A phenylalanine, its aromatic ring set in a loop among mostly small and polar neighbours, is the most distinctive residue of this site. The target is tumor necrosis factor receptor superfamily member 6-like, from Cyprinodon variegatus, and the binder is a 66-residue minibinder.

Target sequence: MIRVTHCSPSPCVPIHVFTVGFVLVGSGSTCRPREYTTRDGQCCPMCQEGKVVGKDCTAGSGTRCIPCETGTYMNKPNGLNSCFSCSSCDSGSGLSIKQNCTSKSDTVCDVLHGYFCKSWTDSSGCSTAAKHSACKPGQRIKHPEGSSTSDVVCSNGSKRHRHTLRAPFLGLAAAIGLLLVKGV

Starting design: QPSSSKYSEDEYYIYQEILKDAKRYLRKQGNKEPFDKETIREYLKEGILDKYFSPQQLEFLRSFLQ

In silico complex, binder last:
């Protein structure tokens, strides 16, 4: 019996021949990890990142893998015959390019200043962003400003009319200790 | 999360990448979030994704979304 070739350190699960007791279809895969099933039911070695299947394996040769074309990528071992399209980072939606697409990895988007990321993906960074909120009249941004991962938080602070921050009242607040001393 | 009894870890990660690409494509076509599983399933039935994805990628989506 000739197995699908290049089974790695462990024996391949045989899926040919009507040998009694070889039940190859279970709750797992008939193929080993890092193998894919062809339409004819054969197990073939997967292609590595940056490549996809050009030609399925045969009894005498392993899988023929071809590199992803420009503008496409493949970031996982696979048995696919086409690569994924590279993402773009839409600046009108608050995204910017952090890393360009390569044959092995998608474009990674980051967030433009004034926006925060609403959702992330492991392979592409930020996928959607939103503008930082504008505070209502009479409110101001709390002291941690909005960041690339968080919105601003607004508080009811009148910067210009809140006398608790003016020197006279702050002086009186600081001088409350002085006033206590003043009761000398 | 996929049913662990039905799919390998490698297949699940490939599905996640295909799903990400599907959502991106649908968004570019002017469709609005959210792209939940039921919505993607309906787009598959309507054939909207057929022009963009290979038959193999469509099969992955169908299998994981059922």
């Amino acid at each position: 019996m000739i197995r699908v070739t290049h089974c790695s350190p462990s024996p391949c699960v045989p899926i040919h021949v009507f040998t009694v007791g070889f039940v190859l279809v279970g709750s797992g895969s008939t193929c080993r990890p890092r193998e894919y099933t062809t339409r004819d039911g054969q197990c073939c070695p997967m292609c590595q990142e940056g490549k996809v299947v050009g030609k399925d394996c045969t009894a005498g040769s392993g899988t023929r893998c071809i590199p992803c074309e420009t503008g496409t990528y493949m970031n996982k071992p696979n048995g696919l015959n086409s690569c994924f399209s590279c993402s773009s980072c839409d600046s009108g939606s608050g995204l910017s390019i952090k890393q360009n697409c390569t044959s092995k990895s998608d474009t990674v988007c980051d967030v433009l200043h004034g926006y925060f990321c609403k959702s992330w993906t492991d392979s592409s960074g930020c996928s959607t962003a939103a503008k930082h909120s504008a505070c209502k009249p009479g409110q101001r941004i709390k002291h941690p400003e909005g960041s690339s991962t968080s919105d601003v938080v607004c508080s009811n602070g009148s910067k210009r009319h809140r006398h608790t921050l003016r020197a006279p009242f702050l002086g009186l607040a600081a001088a409350i200790g002085l006033l206590l001393v003043k009761g000398v | 999360q996929p049913s662990s009894s039905k799919y390998s870890e490698d297949e699940y990660y490939i599905y996640q990448e295909i799903l990400k690409d599907a959502k991106r494509y649908l968004r570019k076509q002017g469709n609005k979030e959210p792209f939940d599983k039921e919505t993607i399933r309906e787009y598959l039935k309507e054939g909207i994704l057929d022009k963009y994805f290979s038959p193999q990628q469509l099969e992955f989506l169908r299998s994981f979304l059922q």

Every structure and binding effect here comes from computation, not measurement. Each mutant is made from, and compared with, the working design, meaning the best so far.

## Mutant 1: E17T

Problem: True or false: E17T, in the binder's first helix, would cost it some binding.

Solution: True, predicted binding drops. Threonine is shorter than glutamate, uncharged and less suited to a helix, but neither version docks reliably, so contacts cannot explain the loss.

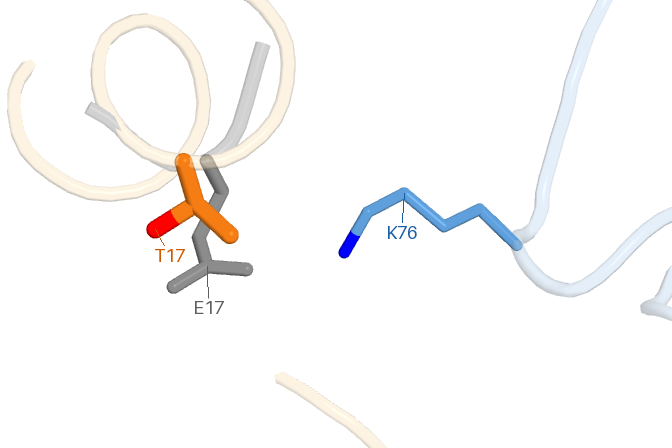
E17T near target Lys76, with the old binder overlaid on the new pose, the old side chain gray, the new one orange and target residues blue. In every panel, a dashed line is a polar contact in that particular model; the description keeps to bonds found in a majority of the models.

## Mutant 2: S54F

Problem: Is binding diminished by S54F, in a binder loop?

Solution: Yes, it is predicted to diminish. A small hydroxyl gives way to a bulky ring, but with neither binder convincingly placed, the cause stays unknown.

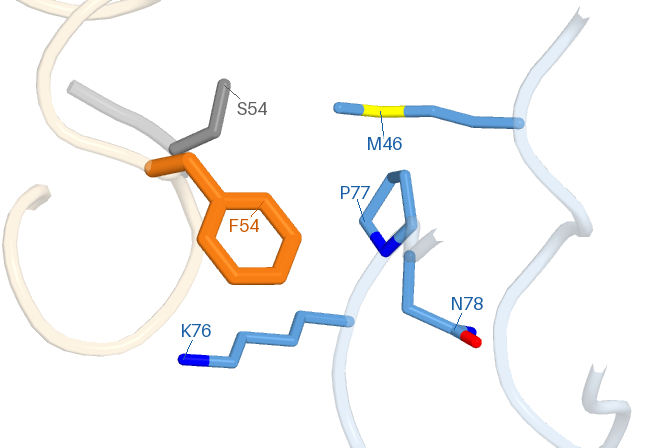
S54F near target Met46, Lys76, Pro77 and Asn78, with the old binder overlaid on the new pose.

## Mutant 3: D21N/L49F

Problem: Is D21N/L49F, in helices 1 and 3, an improvement over the working design?

Solution: Yes, a large predicted improvement, and both mutations are carried forward. A well-defined complex appears, in which binder Asn21 hydrogen-bonds to target Tyr73 and rests against target Phe84. Binder Phe49 makes no lasting contact. A neutral amide plausibly suits this aromatic patch better than a carboxylate, though this pair alone cannot assign credit.

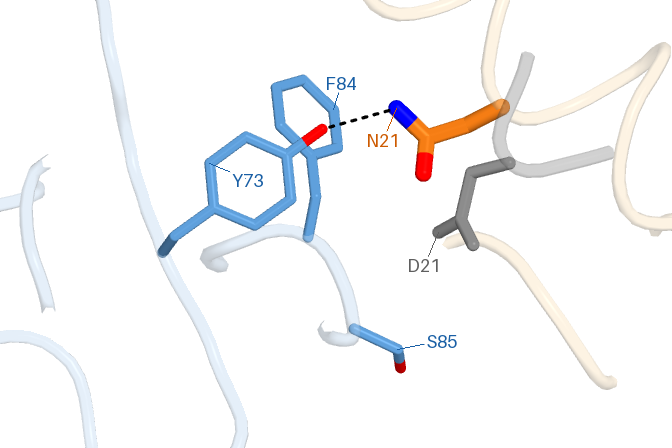
D21N beside target Tyr73, Phe84 and Ser85.

## Mutant 4: E17L/S54H

Problem: Does E17L/S54H affect how the binder binds?

Solution: It seems to: modelled binding weakens sharply, and the binder loses its defined placement. Binder Glu17 had hydrogen-bonded to target Tyr73 and Asn75 and lain against Phe84, while binder Ser54 only grazed target Asn81 and Ser82. Leucine cannot form those bonds, making it the likelier cause.

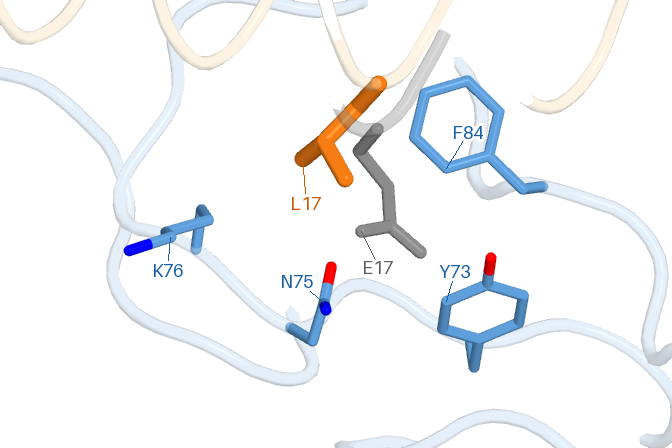
E17L among target Tyr73, Asn75, Lys76 and Phe84.

## Mutant 5: I14H/I18L

Problem: True or false: I14H/I18L, both in helix 1, would cost some binding.

Solution: True, much predicted binding is lost, along with any reliable pose. Binder Ile14 had nestled against target Lys76, Asn78 and Leu80, and binder Ile18 against target Phe84. A polar ring at one position or altered branching at the other could spoil that fit.

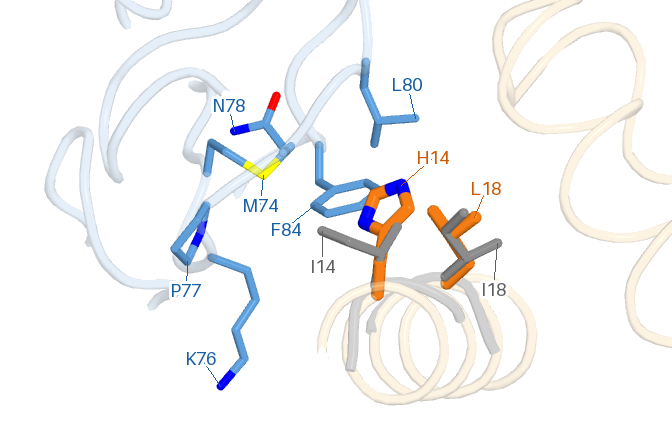
I14H/I18L overlaid on the earlier pose, near target Lys76, Asn78, Leu80 and Phe84.

## Mutant 6: E17F/K20S

Problem: Is binding diminished in the E17F/K20S mutant?

Solution: Yes, greatly, by prediction, and the docking becomes uncertain. Phenylalanine cannot replace the hydrogen bonds of binder Glu17, and serine cannot form the salt bridge from binder Lys20 to target Asp106. Either loss may be responsible.

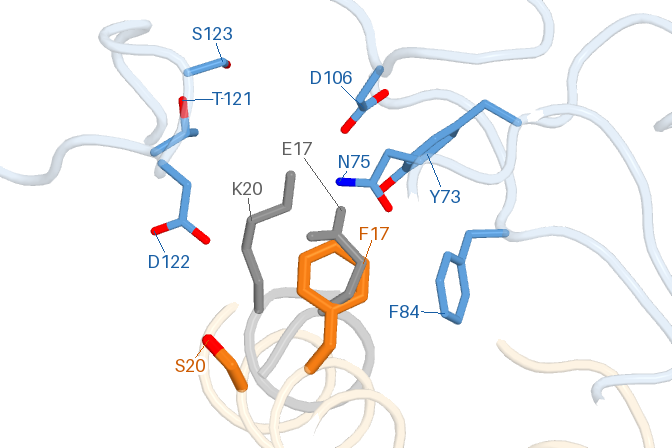
E17F/K20S near target Tyr73, Asn75, Phe84 and Asp106.

## Mutant 7: N31V

Problem: Is N31V, in a binder loop, an improvement?

Solution: Yes, computed binding improves, and the mutation joins the working design. Neither side chain touches the target steadily. Binder Glu17 now lies near the like-charged target Asp106, hardly an advantage, so contacts leave this gain unexplained.

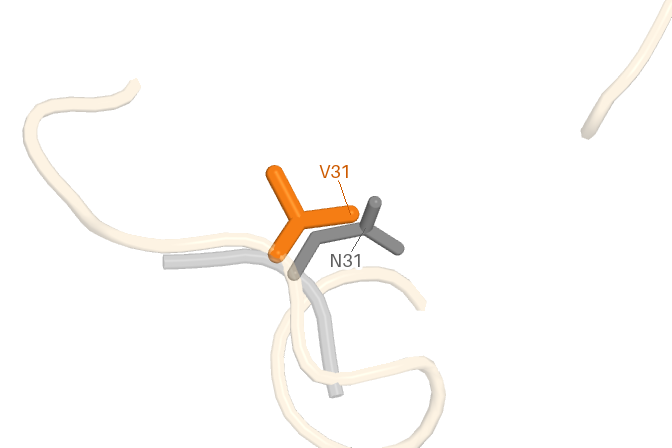
N31V, with no target residue close enough to draw.

## Mutant 8: Y13L/Q57M

Problem: Does Y13L/Q57M, in helices 1 and 4, affect binding?

Solution: It seems to: predicted binding improves, and both mutations are kept. Binder Leu13 leans on target Lys76, as the tyrosine did. Binder Met57 gives up the glutamine's hydrogen bonds to target Ser82 but stays against Phe84, and binder Phe60 newly meets target Leu80. Better nonpolar packing may outweigh the losses, which include contacts with target Asn81 and Ser124.

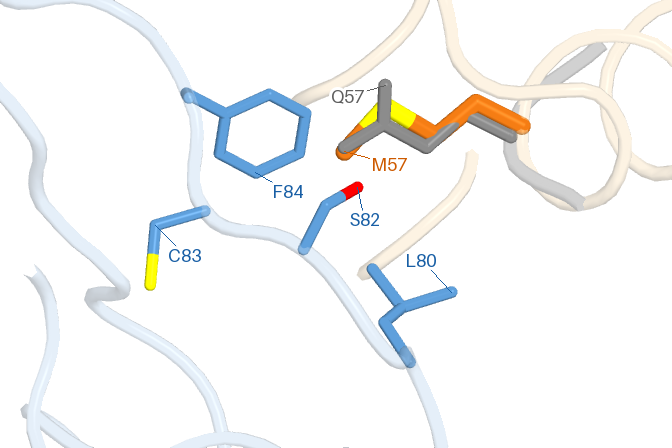
Q57M beside target Leu80, Ser82 and Phe84.

## Mutant 9: K6R

Problem: True or false: K6R, in the binder's opening loop, would cost some binding.

Solution: False; predicted binding is retained. Both residues are positive, and neither holds on to the target. Binder Asp10 gains packing against target Arg34 without evident benefit, and the working design stands.

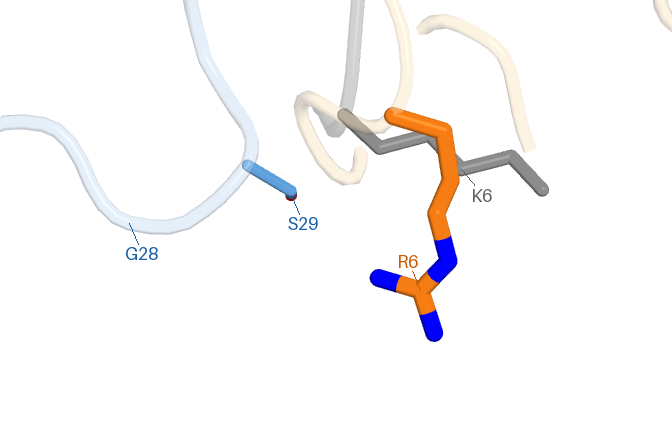
K6R near target Gly28 and Ser29.

## Mutant 10: I18L/Q56F

Problem: Is binding diminished in the I18L/Q56F mutant?

Solution: Yes, the predicted loss is large. Binder Leu18 still meets target Phe84. In helix 4, binder Gln56 had touched target Leu80 and hydrogen-bonded to the backbone of Gly79 and Asn81; phenylalanine instead lies against target Arg39 and Asn81. Losing those bonds is a plausible cause, but I18L may contribute.

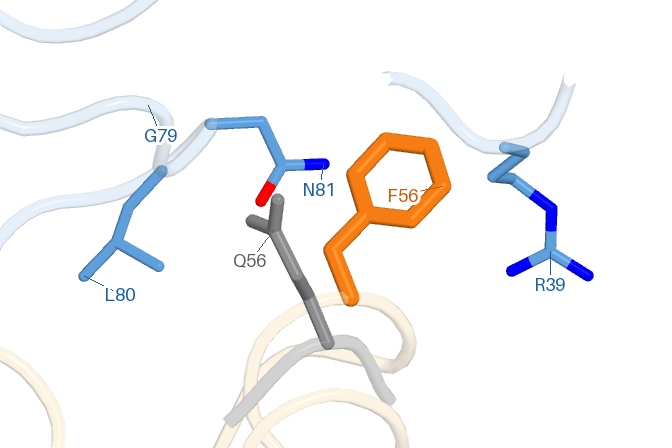
Q56F near target Arg39, Gly79, Leu80 and Asn81.

## Mutant 11: K6F/F60M

Problem: Is K6F/F60M an improvement over the working design?

Solution: No, it is predicted to be on par, and is not kept. Binder Phe6 skims target Gly26, Gly28 and Ser29, while binder Met60 only brushes target Leu80, where the ring had rested. Both positions seem tolerant, unless the effects cancel.

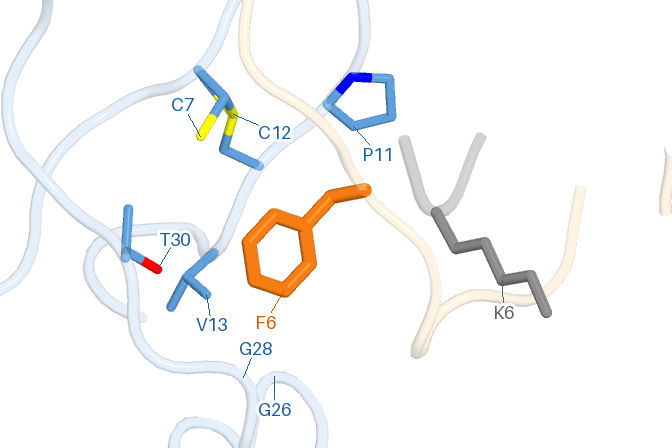
K6F near target Gly26, Gly28 and Thr30.

## Mutant 12: E17P/R24Q

Problem: Does E17P/R24Q, both in helix 1, affect binding?

Solution: It seems to: computed binding weakens greatly. Binder Pro17 touches target Phe84 but loses the bonds to Tyr73 and Asn75, and proline can distort a helix. Binder position 24 trades its hydrogen bond to the backbone of target Ser85 for bonds to that of Cys86 and Ser88. The pose shifts, and binder Asp10 loses its contacts.

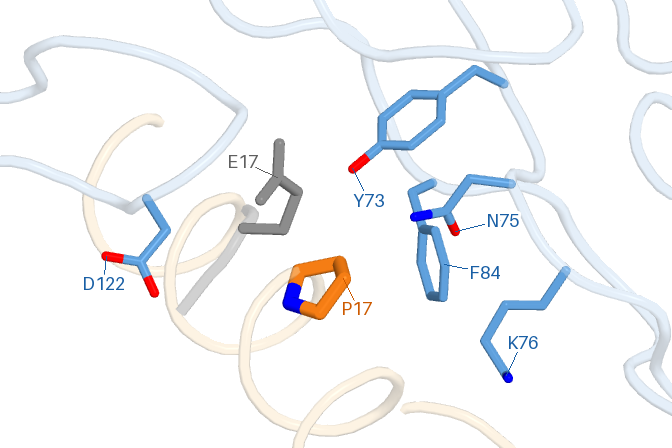
E17P among target Tyr73, Asn75 and Phe84.

## Mutant 13: E17M/Q56L

Problem: True or false: E17M/Q56L would cost some binding.

Solution: True, and the predicted cost is heavy. Binder Met17 contacts target Met74, Lys76 and Phe84, and binder Leu56 contacts target Leu80 and Asn81. Yet both positions lose their hydrogen bonds, and the salt bridge to target Asp106 goes too. Packing apparently cannot replace these polar links.

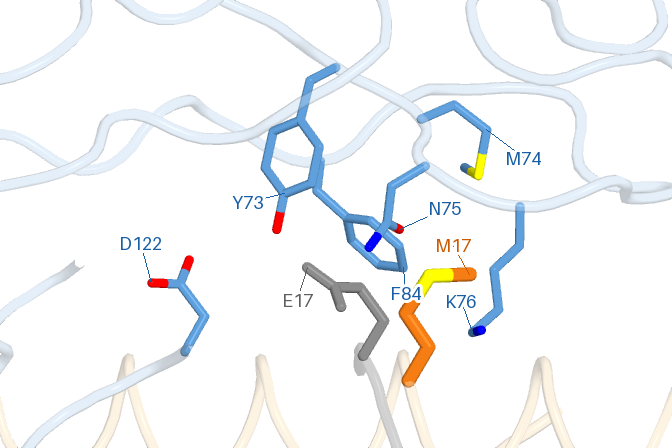
E17M beside target Tyr73, Met74, Lys76 and Phe84.

## Mutant 14: K6L

Problem: Is binding diminished in the K6L mutant?

Solution: No, modelled binding is about the same, so the working design stays. Neither lysine nor leucine engages the target steadily, suggesting that charge matters little here.

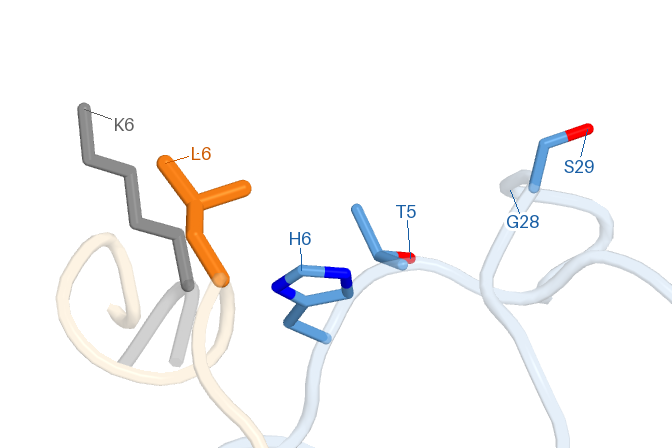
K6L near target Thr5, His6, Gly28 and Ser29.

## Mutant 15: K6L/D10W

Problem: Is K6L/D10W an improvement?

Solution: No, it is predicted to be level, and is set aside. Binder Leu6 remains unengaged. In helix 1, binder Asp10 had bonded to the backbone of target Arg34 and touched Met46; tryptophan spreads over target Tyr36, Met46, Asn78 and Gly79. The pose shifts and binder Asn21 leaves target Phe84, so gains and losses may balance.

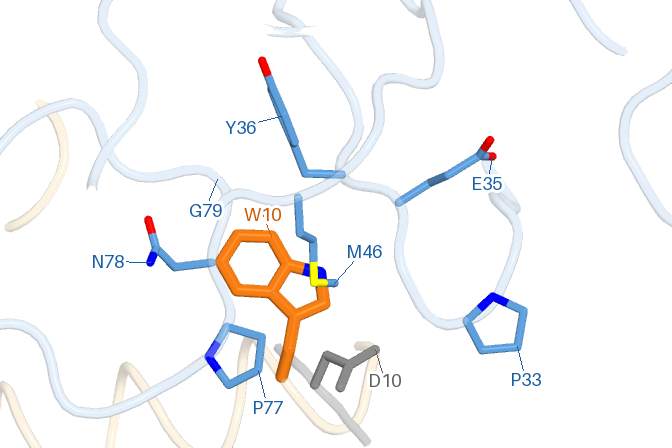
D10W among target Tyr36, Met46, Asn78 and Gly79.

## Mutant 16: N21D

Problem: Does N21D, which restores the starting residue, affect binding?

Solution: It seems to: predicted binding falls steeply. Binder Asp21 still touches target Phe84, but both it and binder Glu17 lack their former bonds to target Tyr73, and the salt bridge to target Asp106 breaks. Aspartate and asparagine are nearly the same size, so this single change points to the added charge or the missing hydrogen-bond donor.

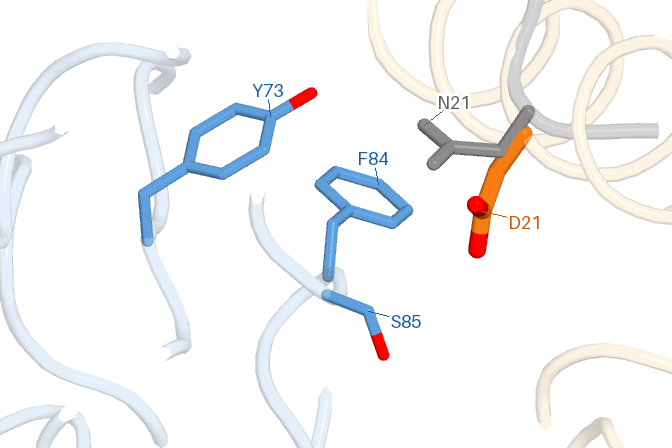
N21D beside target Tyr73, Phe84 and Ser85.

## Mutant 17: N21Q/F60M

Problem: True or false: N21Q/F60M would cost some binding.

Solution: True, predicted binding declines. Binder Gln21 keeps the bond to target Tyr73 and the contact with Phe84, but binder Met60 scarcely reaches target Leu80, and the salt bridge to target Asp106 disappears. Since F60M was tolerated alongside K6F, the longer amide is the likelier cause.

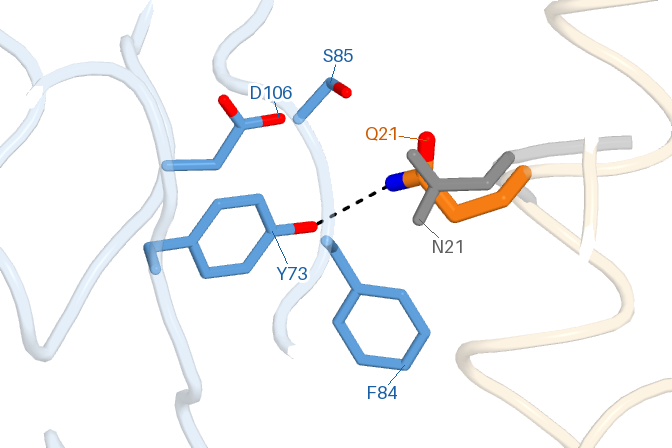
N21Q near target Tyr73, Phe84 and Asp106.

## Mutant 18: E17P/R24E

Problem: Is binding diminished in the E17P/R24E mutant?

Solution: Yes, predicted binding is far weaker, and no dependable pose remains. Proline removes the side chain that bonded target Tyr73 and Asn75, while glutamate reverses the charge of binder Arg24, which had bonded the backbone of target Ser85 and lain against Ser87. Their effects cannot be separated.

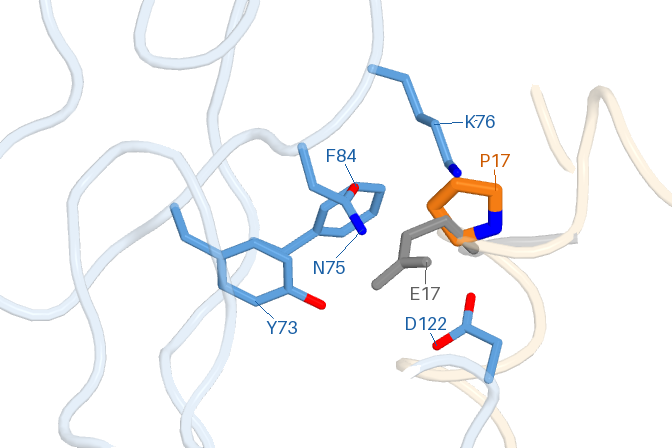
E17P overlaid on the earlier pose, near target Tyr73, Asn75 and Phe84.

## The final design

The best design is mutant 8, which carries Y13L/D21N/N31V/L49F/Q57M and is predicted to bind far better than the start, through a confidently modelled interface.

Final sequence: QPSSSKYSEDEYLIYQEILKNAKRYLRKQGVKEPFDKETIREYLKEGIFDKYFSPQMLEFLRSFLQ

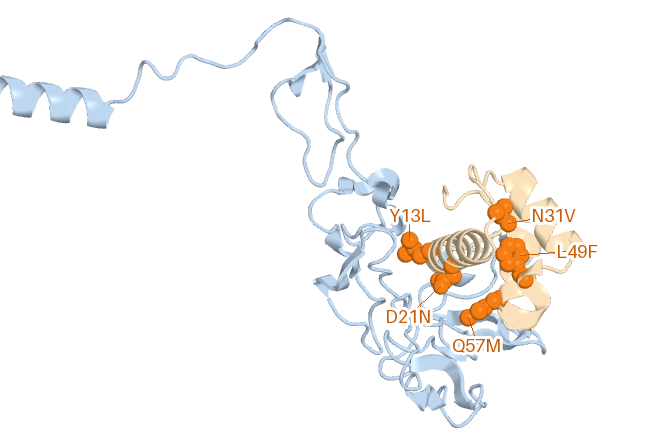
The final complex, with the target pale blue, the binder pale orange and side chains that differ from the start as orange spheres.

What, then, does this target want? The predictions favor a helix that meets target Tyr73 and Phe84 with precise polar groups: glutamate at binder position 17, also bonding target Asn75, and a short neutral amide at 21. Around them, they favor nonpolar side chains, with binder Ile18 and Met57 on target Phe84, binder Ile14 and Phe60 on target Leu80, and binder Leu13 on target Lys76. At the edges, binder Lys20 pairs with target Asp106, while binder Arg24 and Gln56 hydrogen-bond to the target's backbone. Binder position 6 looks permissive, as may 10 and 60.

The predictions argue most directly against aspartate at binder position 21. They also discourage replacing binder Glu17, Gln56 or the two isoleucines, though that evidence comes mostly from paired mutations. Above all, they caution against assuming that a hydrophobic contact can stand in for a well-placed hydrogen bond.